# Minibinder substitutions against a DUF4440 domain-containing protein

The target was a DUF4440 domain-containing protein from Oxalobacteraceae.

Target sequence: MHDDEQAIRNLIASWIEASADGDVERLRLLMADDVVFLTPCQAPLRGRDAFMAVFEKGLQHYRIDARSEVREVRVVGDSAYCWTHLTVTITPTKTGLPMRRSGDALSFLQKQAGGNWVIVRDANMLMPEPAPAGSM

Starting binder sequence: SADERRMAELKDRIIEIINKPNPDEEDKREIVELVKELAQIDVEEAAGFVFGLADEHEEYGDPGDPFMNRLLLELFVQVMQHVI

Backbone model:
């Protein structure tokens, strides 16, 4: 059995892979039914079903490719938090230019009765990347 | 319900602004704020509305329209911020 820190690192990798692959069944397994997602200047997105509904609609129009750098994982009993730096490229499936967002995120996780970890709270501070100065 | 009425008002105003002859940056900011308010009421409804606008643009719009292309990507970010 891997330690809890490694299980959480694997969960983050699985999230990135499932998101890029559009693997909705895999992604559903990585969060609690009552998960809450937070972003600046927006109301919370509450619940796994609400998250998946928005995610699935987005995939009809955009491809989402992400890279994560895990900065810290801290485990306290059956609870944990994870700090990541994310870089996300959003590409329209038909026309339009891709956009890139990056920034930090903080996730809180809980170990379930079966020993698996799930995200229960997530806050991200991703912002659009500015155009380089003097770009041609 | 009051929420349903407010959401309909928000959608109508967004469409009104989009249909202006030469919408500008203030118009874009207003649309973004209206979508934020729509998402505060019902994020799934906001996502459906934004992706409906994207569908219409892809089918009937000018694919080279820089206002609509930039607007839709910004609106996508608004309704998808929680997801990625």
């Amino acid at each position: 059995m891997h330690d809890d820190e490694q299980a959480i690192r694997n969960l983050i990798a699985s999230w990135i892979e499932a998101s890029a692959d559009g693997d909705v069944e895999r992604l559903r397994l990585l969060m609690a039914d009552d998960v809450v997602f937070l972003t600046p200047c927006q109301a919370p997105l509450r619940g796994r079903d609400a998250f998946m509904a928005v995610f699935e609609k987005g995939l009809q129009h955009y491809r989402i490719d992400a890279r994560s750098e895990v900065r810290e994982v801290r485990v306290v009993g059956d609870s944990a938090y994870c700090w990541t730096h994310l870089t996300v490229t959003i590409t329209p499936t038909k026309t339009g230019l891709p956009m890139r967002r990056s920034g930090d995120a903080l996730s809180f996780l809980q170990k379930q009765a079966g020993g698996n970890w799930v995200i229960v709270r997530d806050a991200n501070m991703l912002m659009p990347e500015p155009a380089p100065a003097g770009s041609m | 319900s009051a929420d349903e009425r407010r959401m309909a008002e928000l959608k109508d105003r967004i469409i009104e602004i989009i249909n202006k002859p030469n919408p500008d940056e203030e118009d874009k900011r207003e649309i973004v704020e209206l979508v934020k308010e729509l998402a505060q009421i019902d994020v799934e409804e906001a996502a459906g509305f934004v992706f409906g606008l994207a569908d219409e643009h892809e089918e009937y719009g000018d694919p080279g329209d820089p206002f609509m292309n930039r607007l839709l990507l910004e609106l996508f970010v608004q309704v998808m911020q929680h997801v990625i």

All structures and outcomes described here were predicted computationally, and none was measured in an experiment.

1. The first mutant combined L73F and F76I. Binder Leu73 had rested against target Tyr62 and Met99, and binder Phe76 against target Gly58, Tyr62 and Ile90. The pair was predicted to be beneficial and became the reference, the design that subsequent mutants were built on and compared with. Phe73 met target Ile90, Pro92 and Met99, while Ile76 met target His61 and Tyr62. Neither substitution could be credited alone.

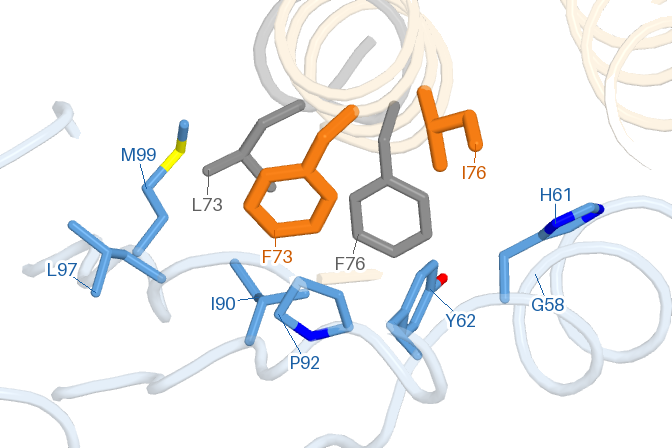
L73F and F76I near target Tyr62, Ile90 and Met99, with old side chains gray, new ones orange and target residues blue. Only one of the repeated predictions is pictured each time, with dashes for its possible hydrogen bonds; the discussion ignores those that don't recur across predictions.

2. D42T and V77Y replaced an aspartate grazing target Ala43 and a valine touching target Met99. Predicted affinity decreased. Thr42 stayed peripheral, while Tyr77 reached target Ile90, Met99, Arg101 and Pro128 and hydrogen-bonded to the arginine. These added contacts did not explain the loss.

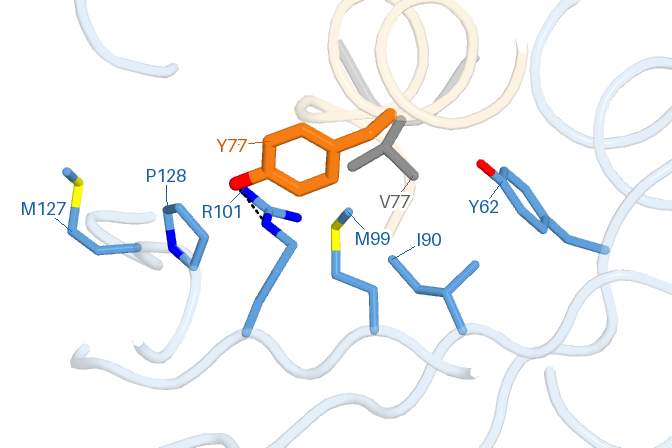
V77Y with target Ile90, Met99, Arg101 and Pro128.

3. F73D put a carboxylate in place of the ring lying against target Ile90, Pro92 and Met99. It was computed to be favorable and was carried forward. Asp73 kept the target Met99 contact and hydrogen-bonded to target Tyr62, suggesting that this site suited a polar acceptor despite its hydrophobic neighbors.

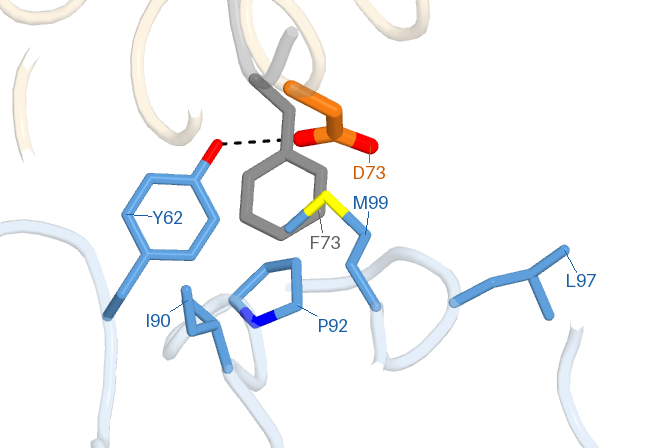
F73D with target Tyr62, Pro92 and Met99.

4. A47L and F51M altered binder helix 3, where Ala47 touched target Val54 and Phe51 covered target Val54, Lys57 and Gly58. The mutant was predicted to be deleterious. Leu47 gained no new partner, and Met51 shifted to target Lys57 and His61. Losing a flat ring over the glycine or crowding position 47 could have been responsible.

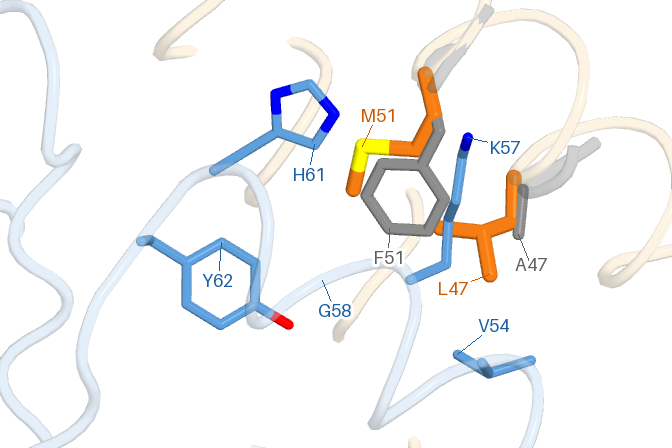
A47L and F51M with target Val54, Lys57, Gly58 and His61.

5. I84V shortened the binder's last residue, which had contacted target Val88 and Leu126. Predicted affinity increased, and this mutant became the reference. Val84 settled against target Leu86, and binder Val83 picked up target Ile64. The smaller side chain probably let the tail seat more comfortably against these strands.

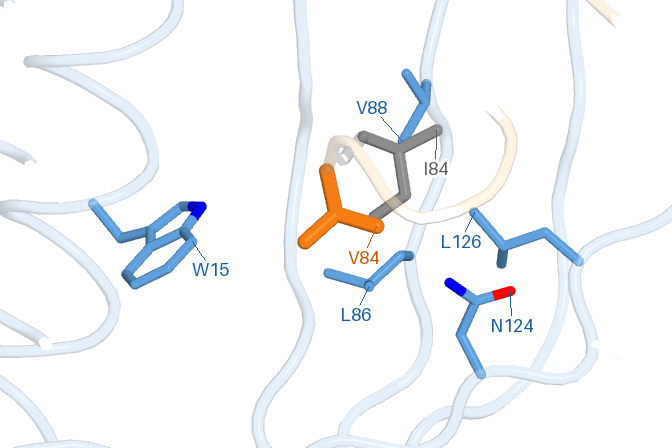
I84V with target Leu86, Val88 and Leu126.

6. D55Y replaced an aspartate that formed a salt bridge with target Lys57 and a hydrogen bond with target His61. The substitution was computed to be unfavorable. Tyr55 only brushed the histidine, and a new hydrogen bond to it from binder Glu58 apparently could not make up for the two lost interactions.

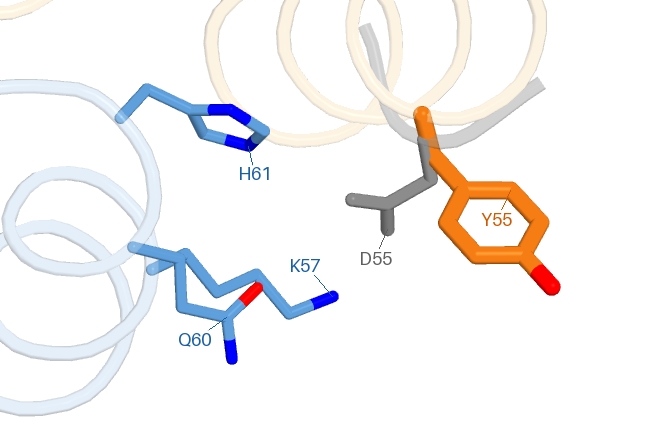
D55Y with target Lys57, Gln60 and His61.

7. A54N introduced an amide where alanine leaned on target His61. It was predicted to be neutral and was not kept. Asn54 hydrogen-bonded to that histidine, perhaps only repaying the cost of removing water from the amide.

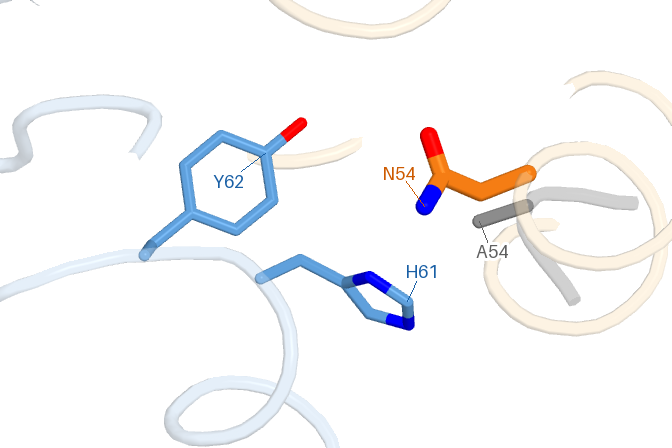
A54N with target His61 and Tyr62.

8. F51D and E58D changed the ring over target Val54, Lys57 and Gly58 and the glutamate paired with target Lys94. Predicted affinity decreased. Asp58 preserved its salt bridge, while Asp51 touched target Lys57 and hydrogen-bonded to target His61. Likely costs were the lost aromatic packing and the broken salt bridge between binder Asp55 and target Lys57, although the substitutions were not separated.

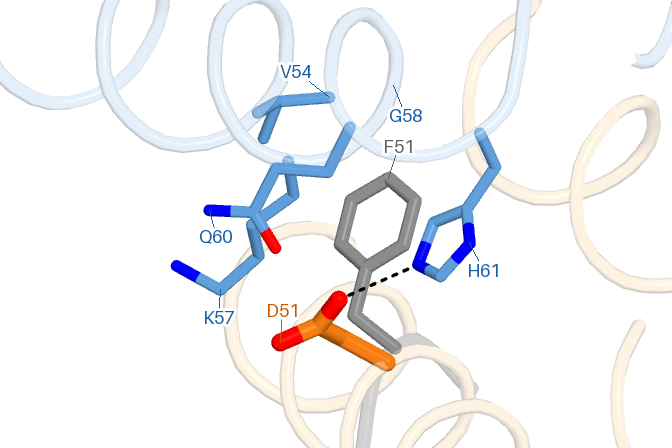
F51D with target Val54, Lys57, Gly58 and His61.

9. Q78L and Q81E replaced two binder glutamines. Gln78 had a backbone hydrogen bond with target Gln42, while Gln81 touched target Thr39 and Arg101 and had backbone bonds with target Arg101 and Asn124. Predicted affinity was essentially unchanged. Leu78 kept its bond and Glu81 formed a salt bridge with the arginine, a gain possibly offset by lost packing at binder Val83 and Val84.

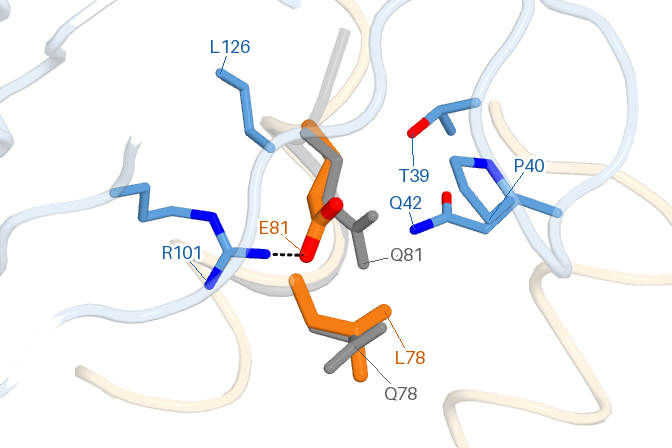
Q78L and Q81E with target Thr39, Gln42 and Arg101.

10. Q78V again changed the residue bonded through its backbone to target Gln42. The effect was computed to be neutral. Val78 retained the bond, consistent with an interaction that needed no particular side chain.

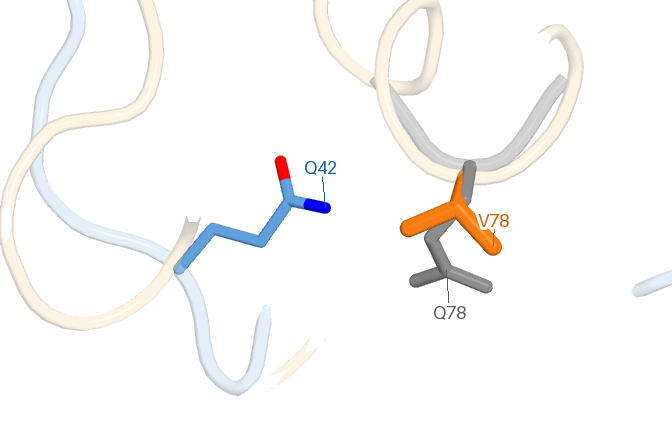
Q78V with target Gln42.

11. E44M removed the charge from a residue resting on target Ala50. Predicted affinity stayed about level. Met44 extended to target Val54 as well, but binder Ala47 lost that contact, so packing seemed merely to be redistributed.

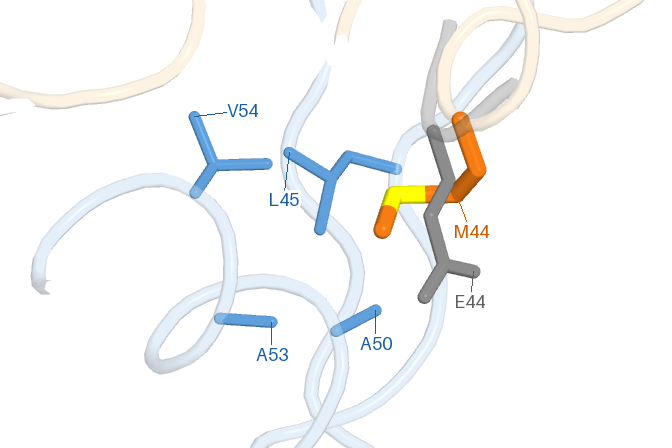
E44M with target Ala50 and Val54.

12. E44L and L72I changed the glutamate on target Ala50 and a leucine just within reach of target Tyr62. Together they were predicted to be neutral. Leu44 added target Leu45 and Ile72 remained marginal, suggesting little reward for extra hydrophobic surface at position 44.

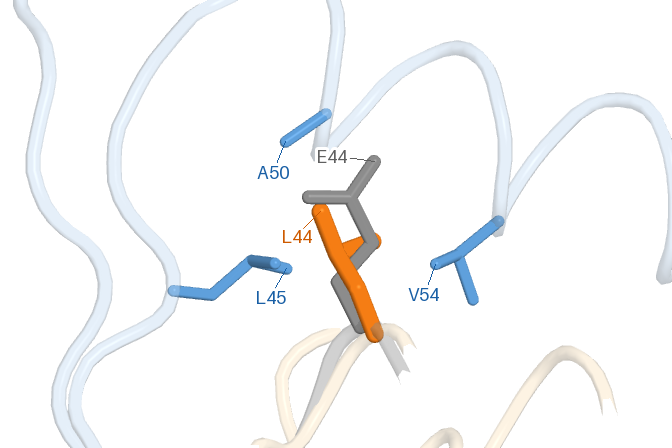
E44L with target Leu45, Ala50 and Val54.

13. D73V replaced the aspartate that hydrogen-bonded to target Tyr62 and touched target Met99. Predicted affinity decreased sharply. Val73 contacted both residues but its side chain could not hydrogen-bond, which implied that packing alone was a poor substitute for the carboxylate.

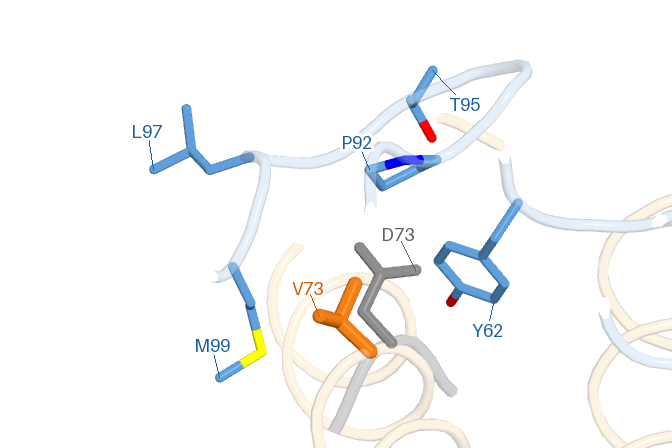
D73V with target Tyr62, Thr95 and Met99.

14. D73M and V77F changed that same aspartate and the valine beside it on target Met99. The combination was computed to be unfavorable. Met73 lay against target Pro92 and Met99, and Phe77 spread over target Met99, Arg100, Arg101 and Pro128, with a backbone bond to Arg101. The broader packing apparently failed to compensate for the missing acid.

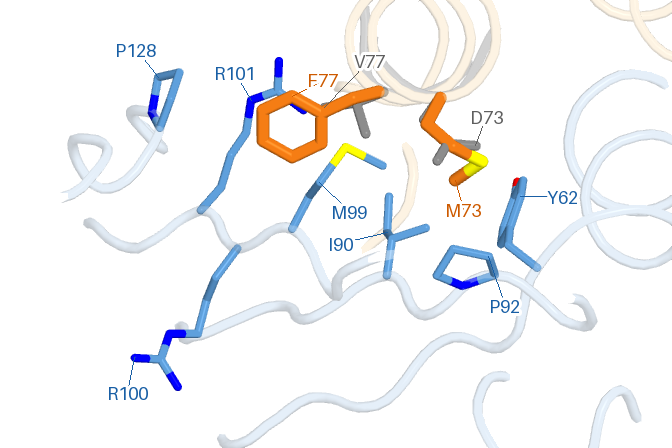
D73M and V77F with target Pro92, Met99, Arg101 and Pro128.

15. D73M alone replaced the aspartate contacting target Tyr62 and Met99. It was predicted to be strongly deleterious. Met73 touched target Ile90, Pro92 and Met99, as phenylalanine had, again pointing to a preference for the carboxylate. The smaller loss in mutant 14 suggested that Phe77 had helped in that background.

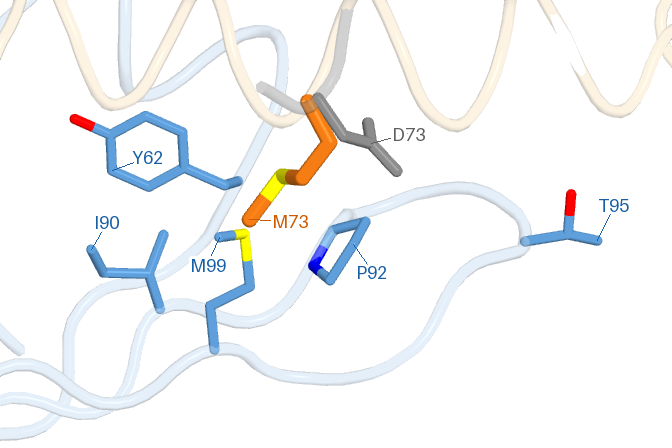
D73M with target Tyr62, Ile90, Pro92 and Met99.

16. I41V trimmed a residue of binder helix 2 that scarcely reached target Ala43. Predicted affinity held steady. Val41 was equally peripheral and no other contacts changed, so the missing methyl group probably mattered little to the interface.

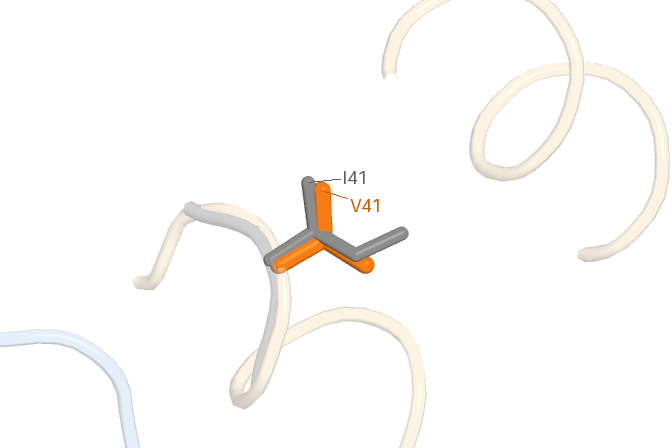
I41V, with no target residue near enough to be drawn.

17. D73E and H82F lengthened the acid at target Tyr62 and Met99 and replaced a histidine nestled among target Phe37, Leu45 and Phe51. The mutant was computed to be neutral. Glu73 stayed on target Met99 and hydrogen-bonded to the backbone of target Leu97, while Phe82 kept the histidine's partners and added target Val54. Conserving an acid and a ring may have sufficed, though opposing effects could also have cancelled.

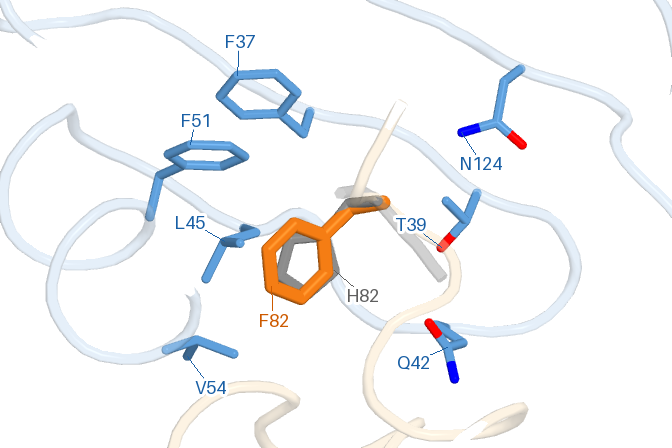
H82F with target Phe37, Leu45, Phe51 and Val54.

18. E44L and V84Q changed the residues touching target Ala50 and Leu86, respectively. Predicted affinity hardly moved. Both contacts survived, and Gln84 added a hydrogen bond to target Asp122, whose value may have been spent on burying a polar group.

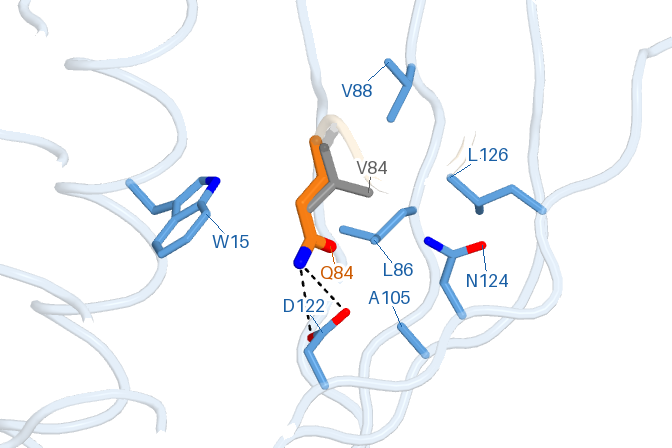
V84Q with target Trp15, Leu86 and Asp122.

19. Q40R and I76F replaced a glutamine skimming target Cys41, Gln42 and Ala43 and an isoleucine on target Tyr62. The pair was predicted to be beneficial and was kept. Arg40 remained at the fringe, while the restored Phe76 contacted target His61, Tyr62 and Pro92, and binder Phe51 gained target His61. Binder Asp73 now hydrogen-bonded to target Thr95 instead of Tyr62. Fuller aromatic packing was a plausible cause, but a contribution from Arg40 could not be excluded.

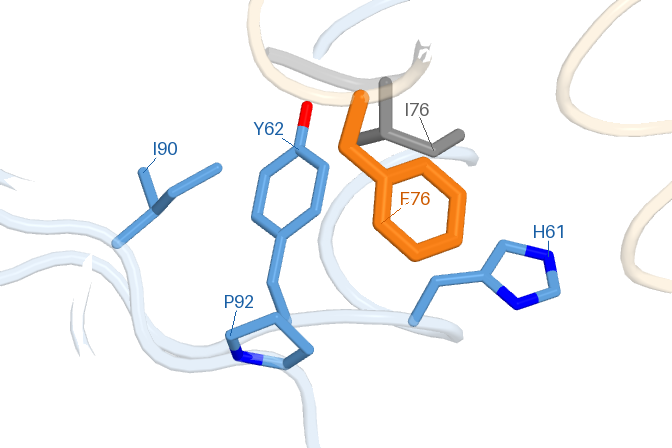
I76F with target His61, Tyr62, Ile90 and Pro92.

Mutant 19 was the best design overall, with a large increase in predicted affinity over the start and a confidently modelled interface. Its net substitutions were Q40R, L73D and I84V, since position 76 had returned to phenylalanine.

Final binder sequence: SADERRMAELKDRIIEIINKPNPDEEDKREIVELVKELARIDVEEAAGFVFGLADEHEEYGDPGDPFMNRLLDELFVQVMQHVV

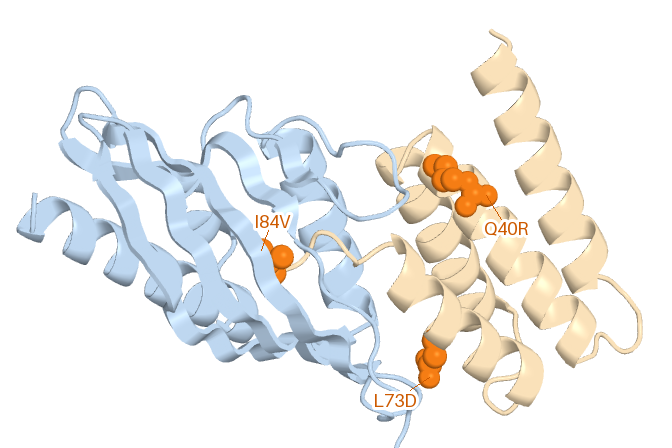
The final complex, with the target pale blue, the binder pale orange and the side chains that differ from the start as orange spheres.

The predictions most clearly favored an acid at binder position 73, able to hydrogen-bond to target Tyr62 or the loop around target Thr95. Phenylalanine was worse than aspartate there, and valine and methionine were far worse. They also favored binder Asp55 over tyrosine opposite target Lys57 and His61. Rings at binder positions 51 and 76 appeared to suit the target surface around His61 and Tyr62, although that evidence came from paired substitutions, and Ile76 had also been part of a favorable pair.

In the binder's tail, the favored design placed a ring at 82 against target Phe37, Leu45 and Phe51, made backbone hydrogen bonds to target Arg101 and Asn124, and ended in valine rather than isoleucine near target Leu86. Binder positions 41, 44, 54 and 78 tolerated the substitutions tried without predicted gain. The changes to avoid were hydrophobic replacements of binder Asp73 or Asp55 and, less certainly, removal of binder Phe51. Added contacts alone, as with tyrosine at 77, were no reliable sign of higher predicted affinity.